A methionine in a loop of the target, a DUF3010 family protein from Thaumasiovibrio, lies against several side chains of the starting 75-residue minibinder. Nearby, the binder's third strand pairs with a target strand through backbone hydrogen bonds. All structures here are models, and each verdict rests on a computed assessment of the interface rather than a measured affinity.

Target: MKICAVEIKNHEAIVVLASMEQGMMAIHDCRVTAISIPVTHTSEDLEIFQTKFAKLMEDYQVENVVIGERISKGKLAAPGLSFKLEAAIQLITALNVNVLSFEDRKASLKRNPLKMKAKDVGLKPFQEDTFTTAFAFLNMK

Starting binder: QVYEYDIPALVNGKTYPLRIVFDDASPDGPIFVYASANSSAGPRRISSPSLSAEEEREILEAAREFVRKVRERLQ

Predicted starting complex, target first:
Amino acid sequence: MKICAVEIKNHEAIVVLASMEQGMMAIHDCRVTAISIPVTHTSEDLEIFQTKFAKLMEDYQVENVVIGERISKGKLAAPGLSFKLEAAIQLITALNVNVLSFEDRKASLKRNPLKMKAKDVGLKPFQEDTFTTAFAFLNMK
Amino acid sequence: QVYEYDIPALVNGKTYPLRIVFDDASPDGPIFVYASANSSAGPRRISSPSLSAEEEREILEAAREFVRKVRERLQ
């Protein structure tokens, strides 16, 4: 299964393309590490973001997307824009979009601990959370 | 201990340099593969818009065969 894992931080969707088969996790090259939206955004900017994300998935022949959960309420909640970007991705009808809950991420990593860091597998340090999300999701059955 | 291997995958007359990484503390854990940046032939990607699904599969199958041999030696 080839996936795009996504962690939404600030004004960016940070991406990792990965697949797993028979205990081998492949970290696929991608032409970008993130897709962003302007700090001051309009509805047109959301449409552009959605179109860019959809084009990226089409070009790399990815149908499965996993987005890491963020806190939605309280003092530590992610900004509202984070959930606008999630919704923009979820509305792409060609994609199968899953949100990886905190509970499922924790359970998956308990069953299969991640012993490698993003830098150990050719990824940037800021992709660490996205790499972990990809690993946790790909190990779920 | 972390182990790293550089291997070539030969697909359609082209060489795709791969790096394979694993930790011997987890002999049953996943083995990681990605495109090697240190190839003298320059970087070749294991995914791009110009690679067919079949070519991508063949590149990864070469890595999977090498991983199988590594695991046999670790067992």
């Amino acid at each position: 299964m080839k996936i795009c894992a996504v962690e939404i931080k600030n004004h960016e969707a940070i991406v990792v393309l990965a697949s797993m088969e028979q205990g081998m996790m492949a970290i696929h090259d991608c032409r970008v590490t993130a897709i962003s939206i302007p700090v001051t955004h309009t509805s047109e900017d959301l449409e552009i973001f959605q179109t860019k994300f959809a084009k990226l998935m089409e070009d790399y022949q990815v149908e499965n997307v996993v987005i890491g959960e963020r806190i939605s309420k309280g003092k530590l909640a992610a900004p509202g824009l984070s959930f606008k970007l999630e919704a923009a991705i979820q509305l792409i009808t060609a994609l199968n979009v899953n949100v990886l809950s905190f509970e499922d991420r924790k359970a998956s990593l308990k069953r299969n601990p991640l012993k490698m860091k993003a830098k150990d597998v050719g990824l940037k340090p800021f992709q660490e959370d996205t790499f972990t999300t990809a690993f946790a999701f790909l190990n779920m059955k | 201990q972390v182990y790293e291997y550089d291997i070539p995958a030969l697909v359609n007359g082209k060489t795709y340099p791969l790096r394979i990484v694993f930790d011997d503390a987890s002999p049953d854990g996943p083995i990681f593969v990605y495109a090697s940046a240190n190839s003298s032939a320059g970087p070749r990607r294991i995914s791009s818009p110009s690679l067919s699904a079949e070519e991508e599969r063949e590149i990864l199958e070469a890595a999977r065969e090498f991983v199988r041999k590594v695991r046999e030696r670790l067992q």

That methionine is the target's M116. Below, mutated residues always belong to the binder, and the residues they touch belong to the target. Each candidate is built on the best design so far and compared with it.

The first candidate combines F32→I, V33→W and L60→F. F32 sits among M25, L114, M116, V121, F131 and F135, V33 pairs with the backbone of M25 and I27, and L60 rests on A26. The modelled interaction gets much weaker. I32 keeps much of the hydrophobic patch and F60 moves to E21 and M24, but W33 loses the M25 hydrogen bond, so added bulk may disturb the strand pairing.

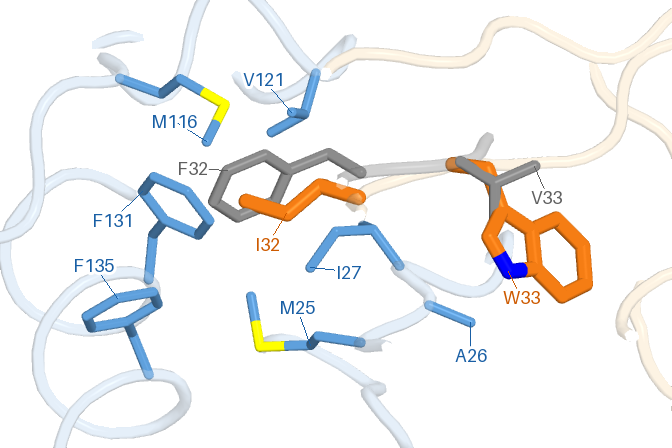
F32→I and V33→W near target M25, I27 and M116, with old side chains gray, new ones orange and target residues blue. Each close-up shows one of several predicted models, with close polar atoms joined by dashes; the description keeps to bonds found in a majority of the models.

Next come F22→G, S47→V and L51→E. S47 hydrogen-bonds to K2 and lies against H28, while F22 grazes M116 and L51 grazes Q61. This scores far below the start, and the binder cannot be placed reliably. Valine cannot make serine's side-chain hydrogen bond, and glycine may destabilize the second strand.

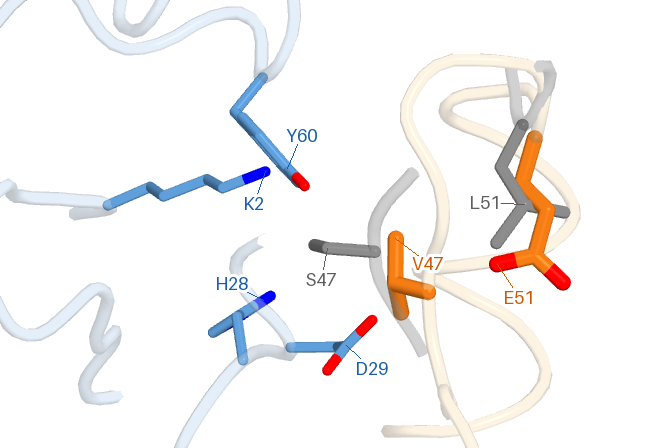
S47→V and L51→E with target K2, H28, D29 and Y60.

V21→K changes a residue resting on M116, while R44→Q and L51→M change ones that brush D29 and Q61. Predicted binding is reduced. K21 turns to D120 and M51 forms a backbone hydrogen bond with Q61, which perhaps fails to repay the lost nonpolar contact with M116.

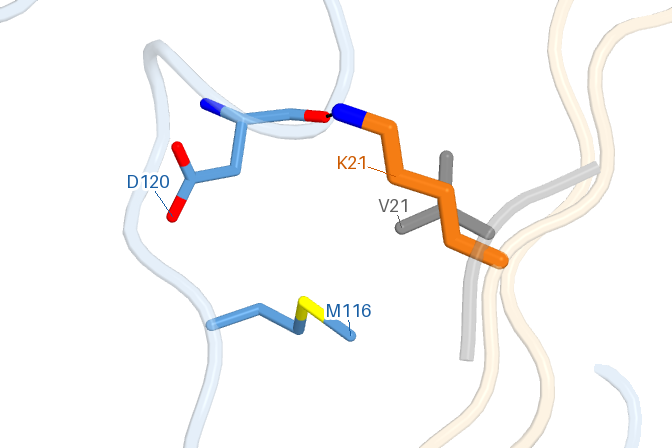
V21→K with target M116 and D120.

F22→Y, R45→L and P49→T alter the light touch on M116, a salt bridge to D29 and a contact with D59 and Y60, respectively. The modelled interface deteriorates sharply, leaving no dependable pose. Leucine's inability to pair with D29 is one possible cause.

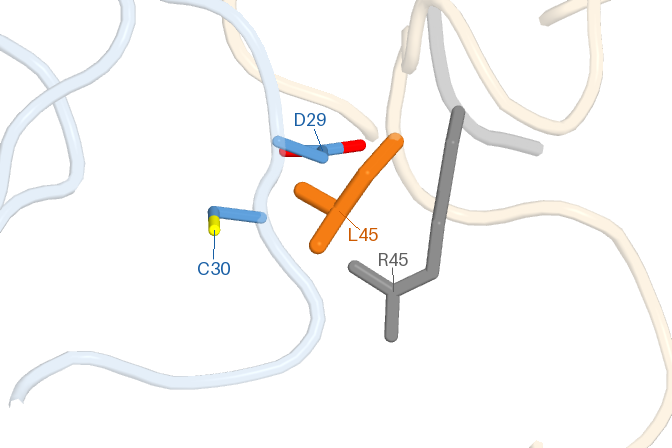
R45→L, overlaid on the earlier pose, with target D29 and C30.

Y34→F, R45→F and L60→V replace residues that meet V121 and G122, D29, and A26, respectively. Predicted binding is greatly reduced, and the docking is uncertain. Again the partner for D29 is removed, though the other mutations may contribute.

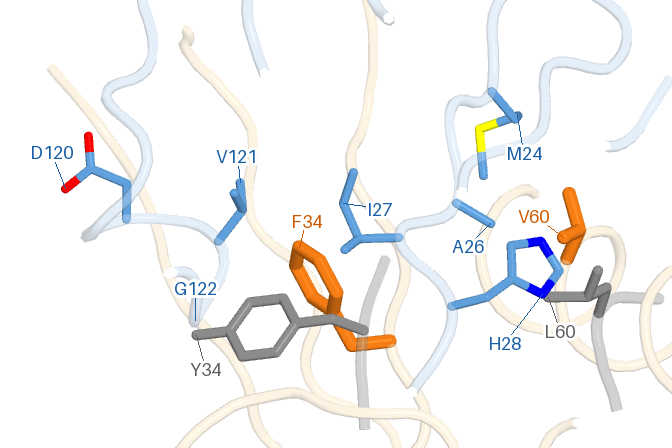
Y34→F and L60→V with target A26, V121 and G122.

R44→K, R45→N and R64→N exchange the arginines at D29 and another that forms a salt bridge with E21 and lies on M24. The candidate scores far below the start, with no trustworthy placement. Short, neutral asparagines can sustain neither salt bridge, which may explain it.

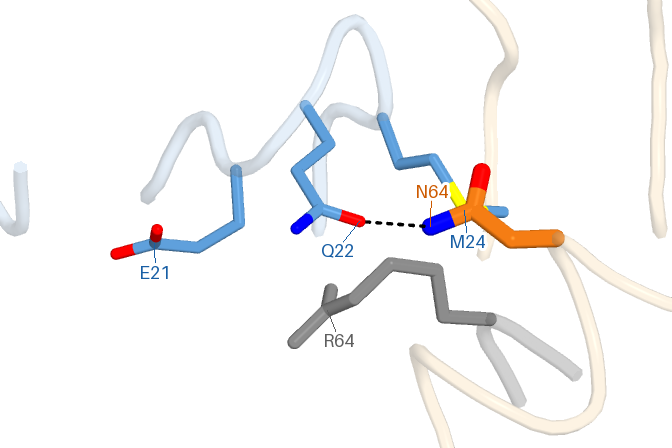
R64→N with target E21, Q22 and M24.

F32→I, V33→Y and Y34→R rewrite the third strand where it meets the hydrophobic patch, the M25 and I27 backbone, and V121 and G122. The modelled interaction gets much stronger, and all three mutations are carried forward. In a shifted pose, I32 reaches I27, while Y33 lies along M24, M25 and A26 with its backbone pairing intact. R34 forms a salt bridge with D29 and hydrogen-bonds to the backbone of V121 and G122, plausibly tying both sides of the site together. F32→I also appears in the first candidate, so it does not guarantee a gain.

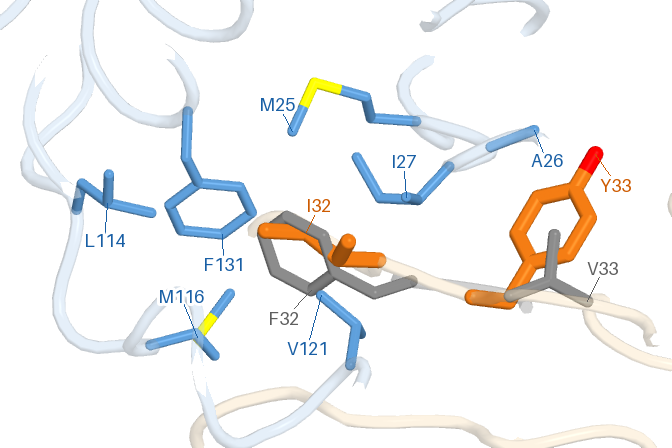
F32→I and V33→Y with target M25, A26, I27 and M116.

On this new base come V2→I, E4→V and S47→D. V2 touches K115 and M116, E4 sits near the like-charged D120, and S47 now only skims R31 and Y60. Predicted binding is improved, making this the best design so far. I2 keeps the same partners, V4 just brushes D120, D47 has no lasting contact, and the binder's D23 gains a salt bridge to K115. Relief of repulsion at D120 is a likely contributor, though it is not tested alone.

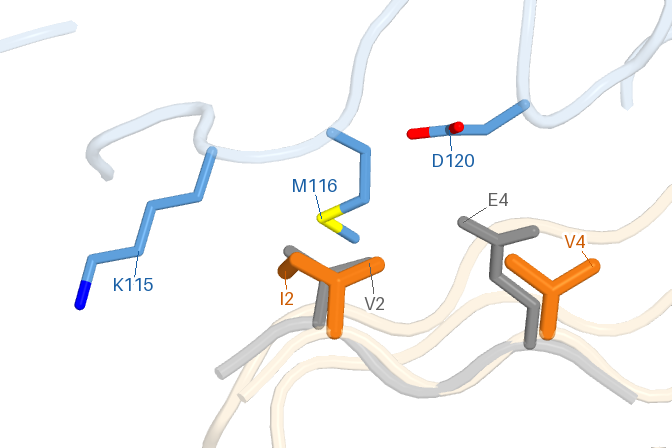
V2→I and E4→V with target K115, M116 and D120.

V21→W, D23→W and L60→I follow. V21 nestles against M116, D120 and V121, D23 pairs with K115, and L60 now touches E21. The candidate is predicted to bind much more weakly. The pose moves, with W23 taking over the old partners of V21, W21 losing contact and I60 meeting A26 and H28. The tryptophans may be too large for the earlier fit, and the K115 salt bridge is gone.

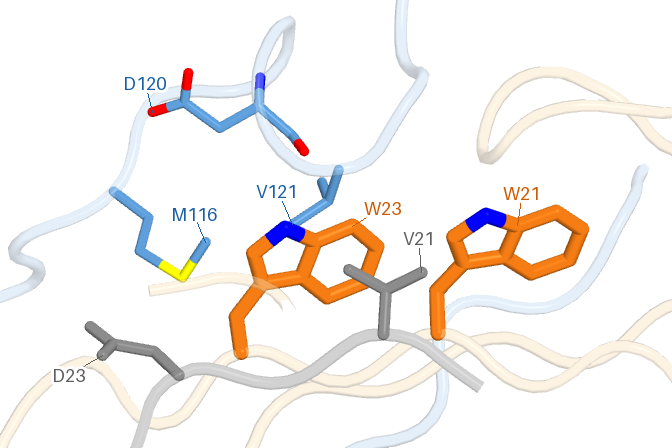
D23→W and V21→W, with the old binder overlaid on the new pose, near target M116, D120 and V121.

A25→R, A37→M and L60→I affect a loop residue with no steady partner, one whose backbone bonds to D29, and the E21 contact. The result scores far below the best design so far. Those interactions persist and M37 adds packing against D29, so the contacts do not explain the drop.

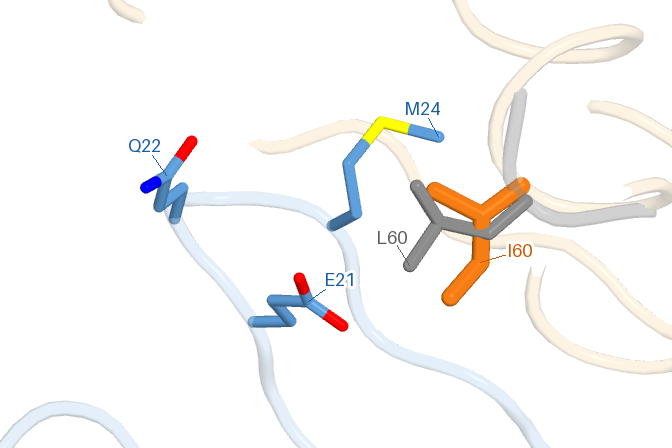
L60→I with target E21, Q22 and M24.

In I2→G, P30→V and I31→F, the old residues cover K115 and M116, M116 and F135, and M24, with I31 also bonding to the M25 backbone. The modelled interface deteriorates badly, and no reliable pose emerges. Changing two of the residues around M116 may undo the packing there.

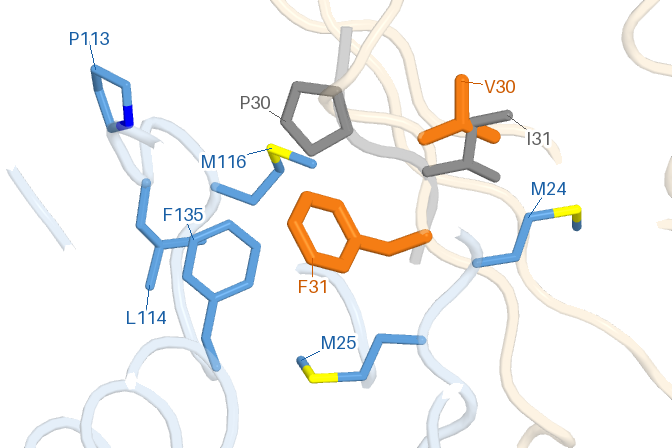
I31→F and P30→V, overlaid on the earlier pose, with target M24, M25, M116 and F135.

D23→Q, Y33→I and S36→N change the partner of K115, the ring along M24 to A26, and a faint contact with D29. Predicted binding falls steeply. Q23 trades the salt bridge for hydrogen bonds to the backbone of P113, K115 and M116, although the binder's D24 picks up K115. I33 keeps the strand pairing but stops packing against M25, which may be part of the cost.

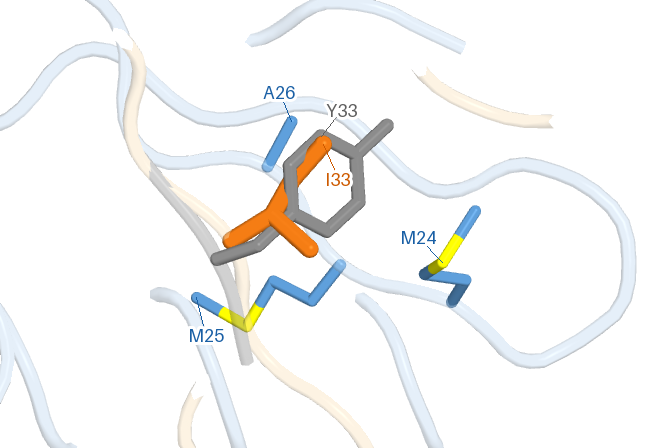
Y33→I with target M24, M25 and A26.

Another candidate carries I2→D, I31→F and A37→G, at the contacts with K115 and M116, M24 and M25, and D29. The modelled interaction gets weaker. F31 and G37 retain their partners, but D2 loses contact, suggesting that a small charged group suits the surface of M116 poorly.

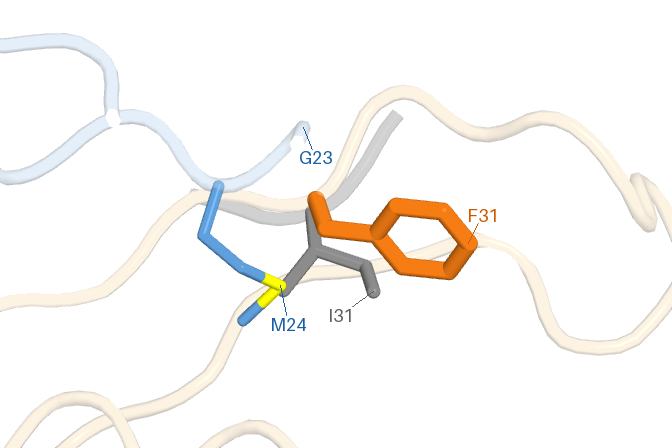
I31→F with target G23 and M24.

R19→D, F22→L and S50→A replace a hydrogen-bond donor to the D120 backbone, a residue grazing M116, and one skimming K2, D59 and Y60. This is predicted to bind far more weakly. L22 still grazes M116 and A50 settles against Y60, but D19 loses contact. Aspartate cannot donate that hydrogen bond and may be repelled by D120.

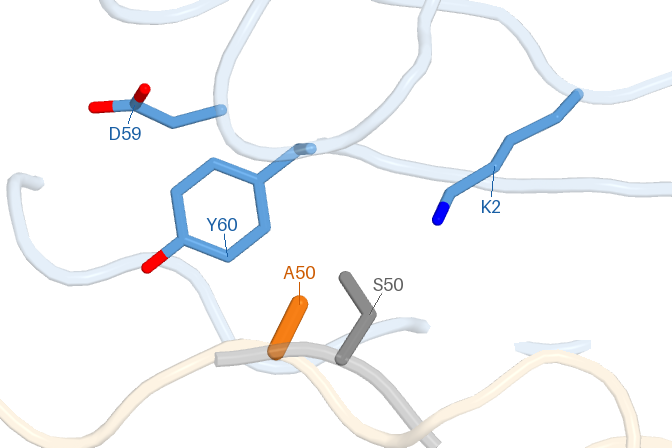
S50→A with target K2, D59 and Y60.

I2→Y and V4→Y alter residues at K115 and M116 and beside D120, while R64→L replaces one that now hydrogen-bonds to Q22 and rests on M24. Predicted binding is reduced. Y2 keeps its partners, Y4 makes no steady contact and L64 retains only M24. Losing the Q22 bond, along with the salt bridge from binder D23 to K115, may account for it.

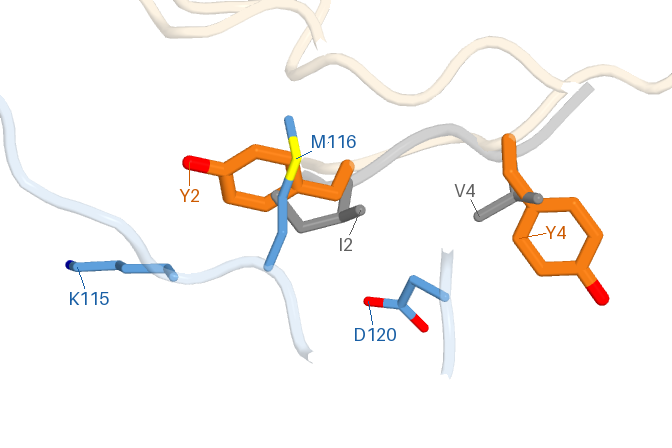
I2→Y and V4→Y with target K115, M116 and D120.

I32→K, R34→K and E61→K put lysines in place of the residue in the hydrophobic patch, the link between D29 and the V121 and G122 backbone, and a helix residue with no steady partner. The modelled interaction gets far weaker, and the binder's position is unresolved. Burying a charge at position 32 is probably costly, and lysine lacks arginine's broad hydrogen-bonding group.

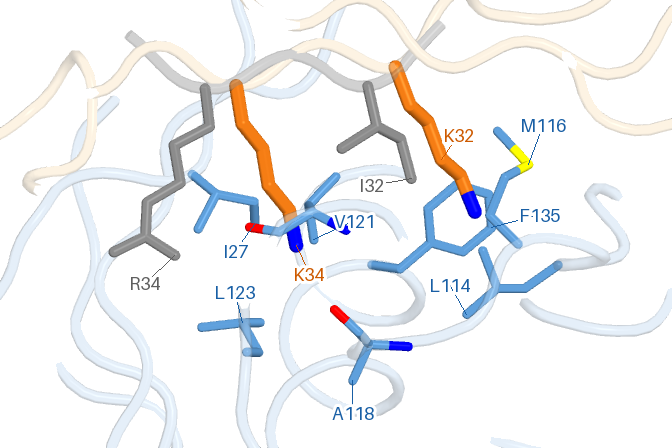
I32→K and R34→K, overlaid on the earlier pose, with target I27, M116, V121 and F135.

A35→I, A37→D and R64→F change a light contact with I27 and D29, the backbone bond to D29, and the contacts with Q22 and M24. The candidate scores far below the best design so far. I35 and D37 keep their contacts, but D37 brings a negative charge near D29 and F64 loses the Q22 bond. Either could contribute.

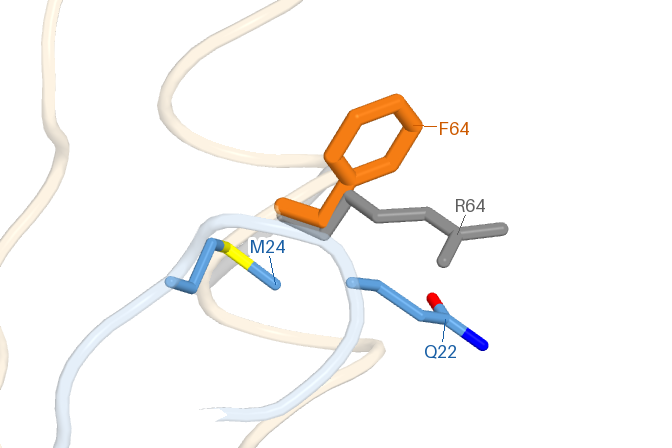
R64→F with target Q22 and M24.

The best design overall carries V2→I, E4→V, F32→I, V33→Y, Y34→R and S47→D. It is predicted to bind much more tightly than the start, with a confidently modelled interface.

Final binder: QIYVYDIPALVNGKTYPLRIVFDDASPDGPIIYRASANSSAGPRRIDSPSLSAEEEREILEAAREFVRKVRERLQ

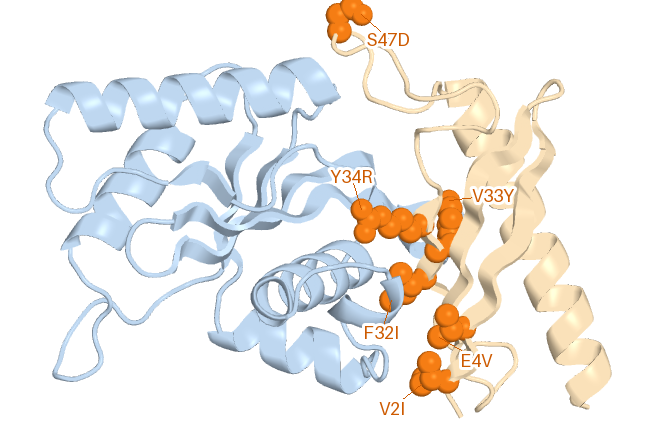
The final complex, with the target pale blue, the binder pale orange and side chains that differ from the start as orange spheres.

The predictions favor a binder strand, at positions 31 to 33, that pairs with the backbone of target M25 and I27. Binder I32 fills the hydrophobic patch of M25, I27, M116, V121, F131 and F135, Y33 lies along the target strand, and the compact nonpolar I2, V21 and P30 surround target M116. Around this core, the favored polar partners are binder R34 for target D29 and the V121 and G122 backbone, R19 for the D120 backbone, D23 for K115 and R64 for Q22.

Because the mutations come in groups, individual roles remain inferences. The models argue against charges at binder positions 2, 21 and 32, tryptophan at 21, 23 or 33, acidic side chains near target D120 or D29, and removing the arginines that hold the polar rim.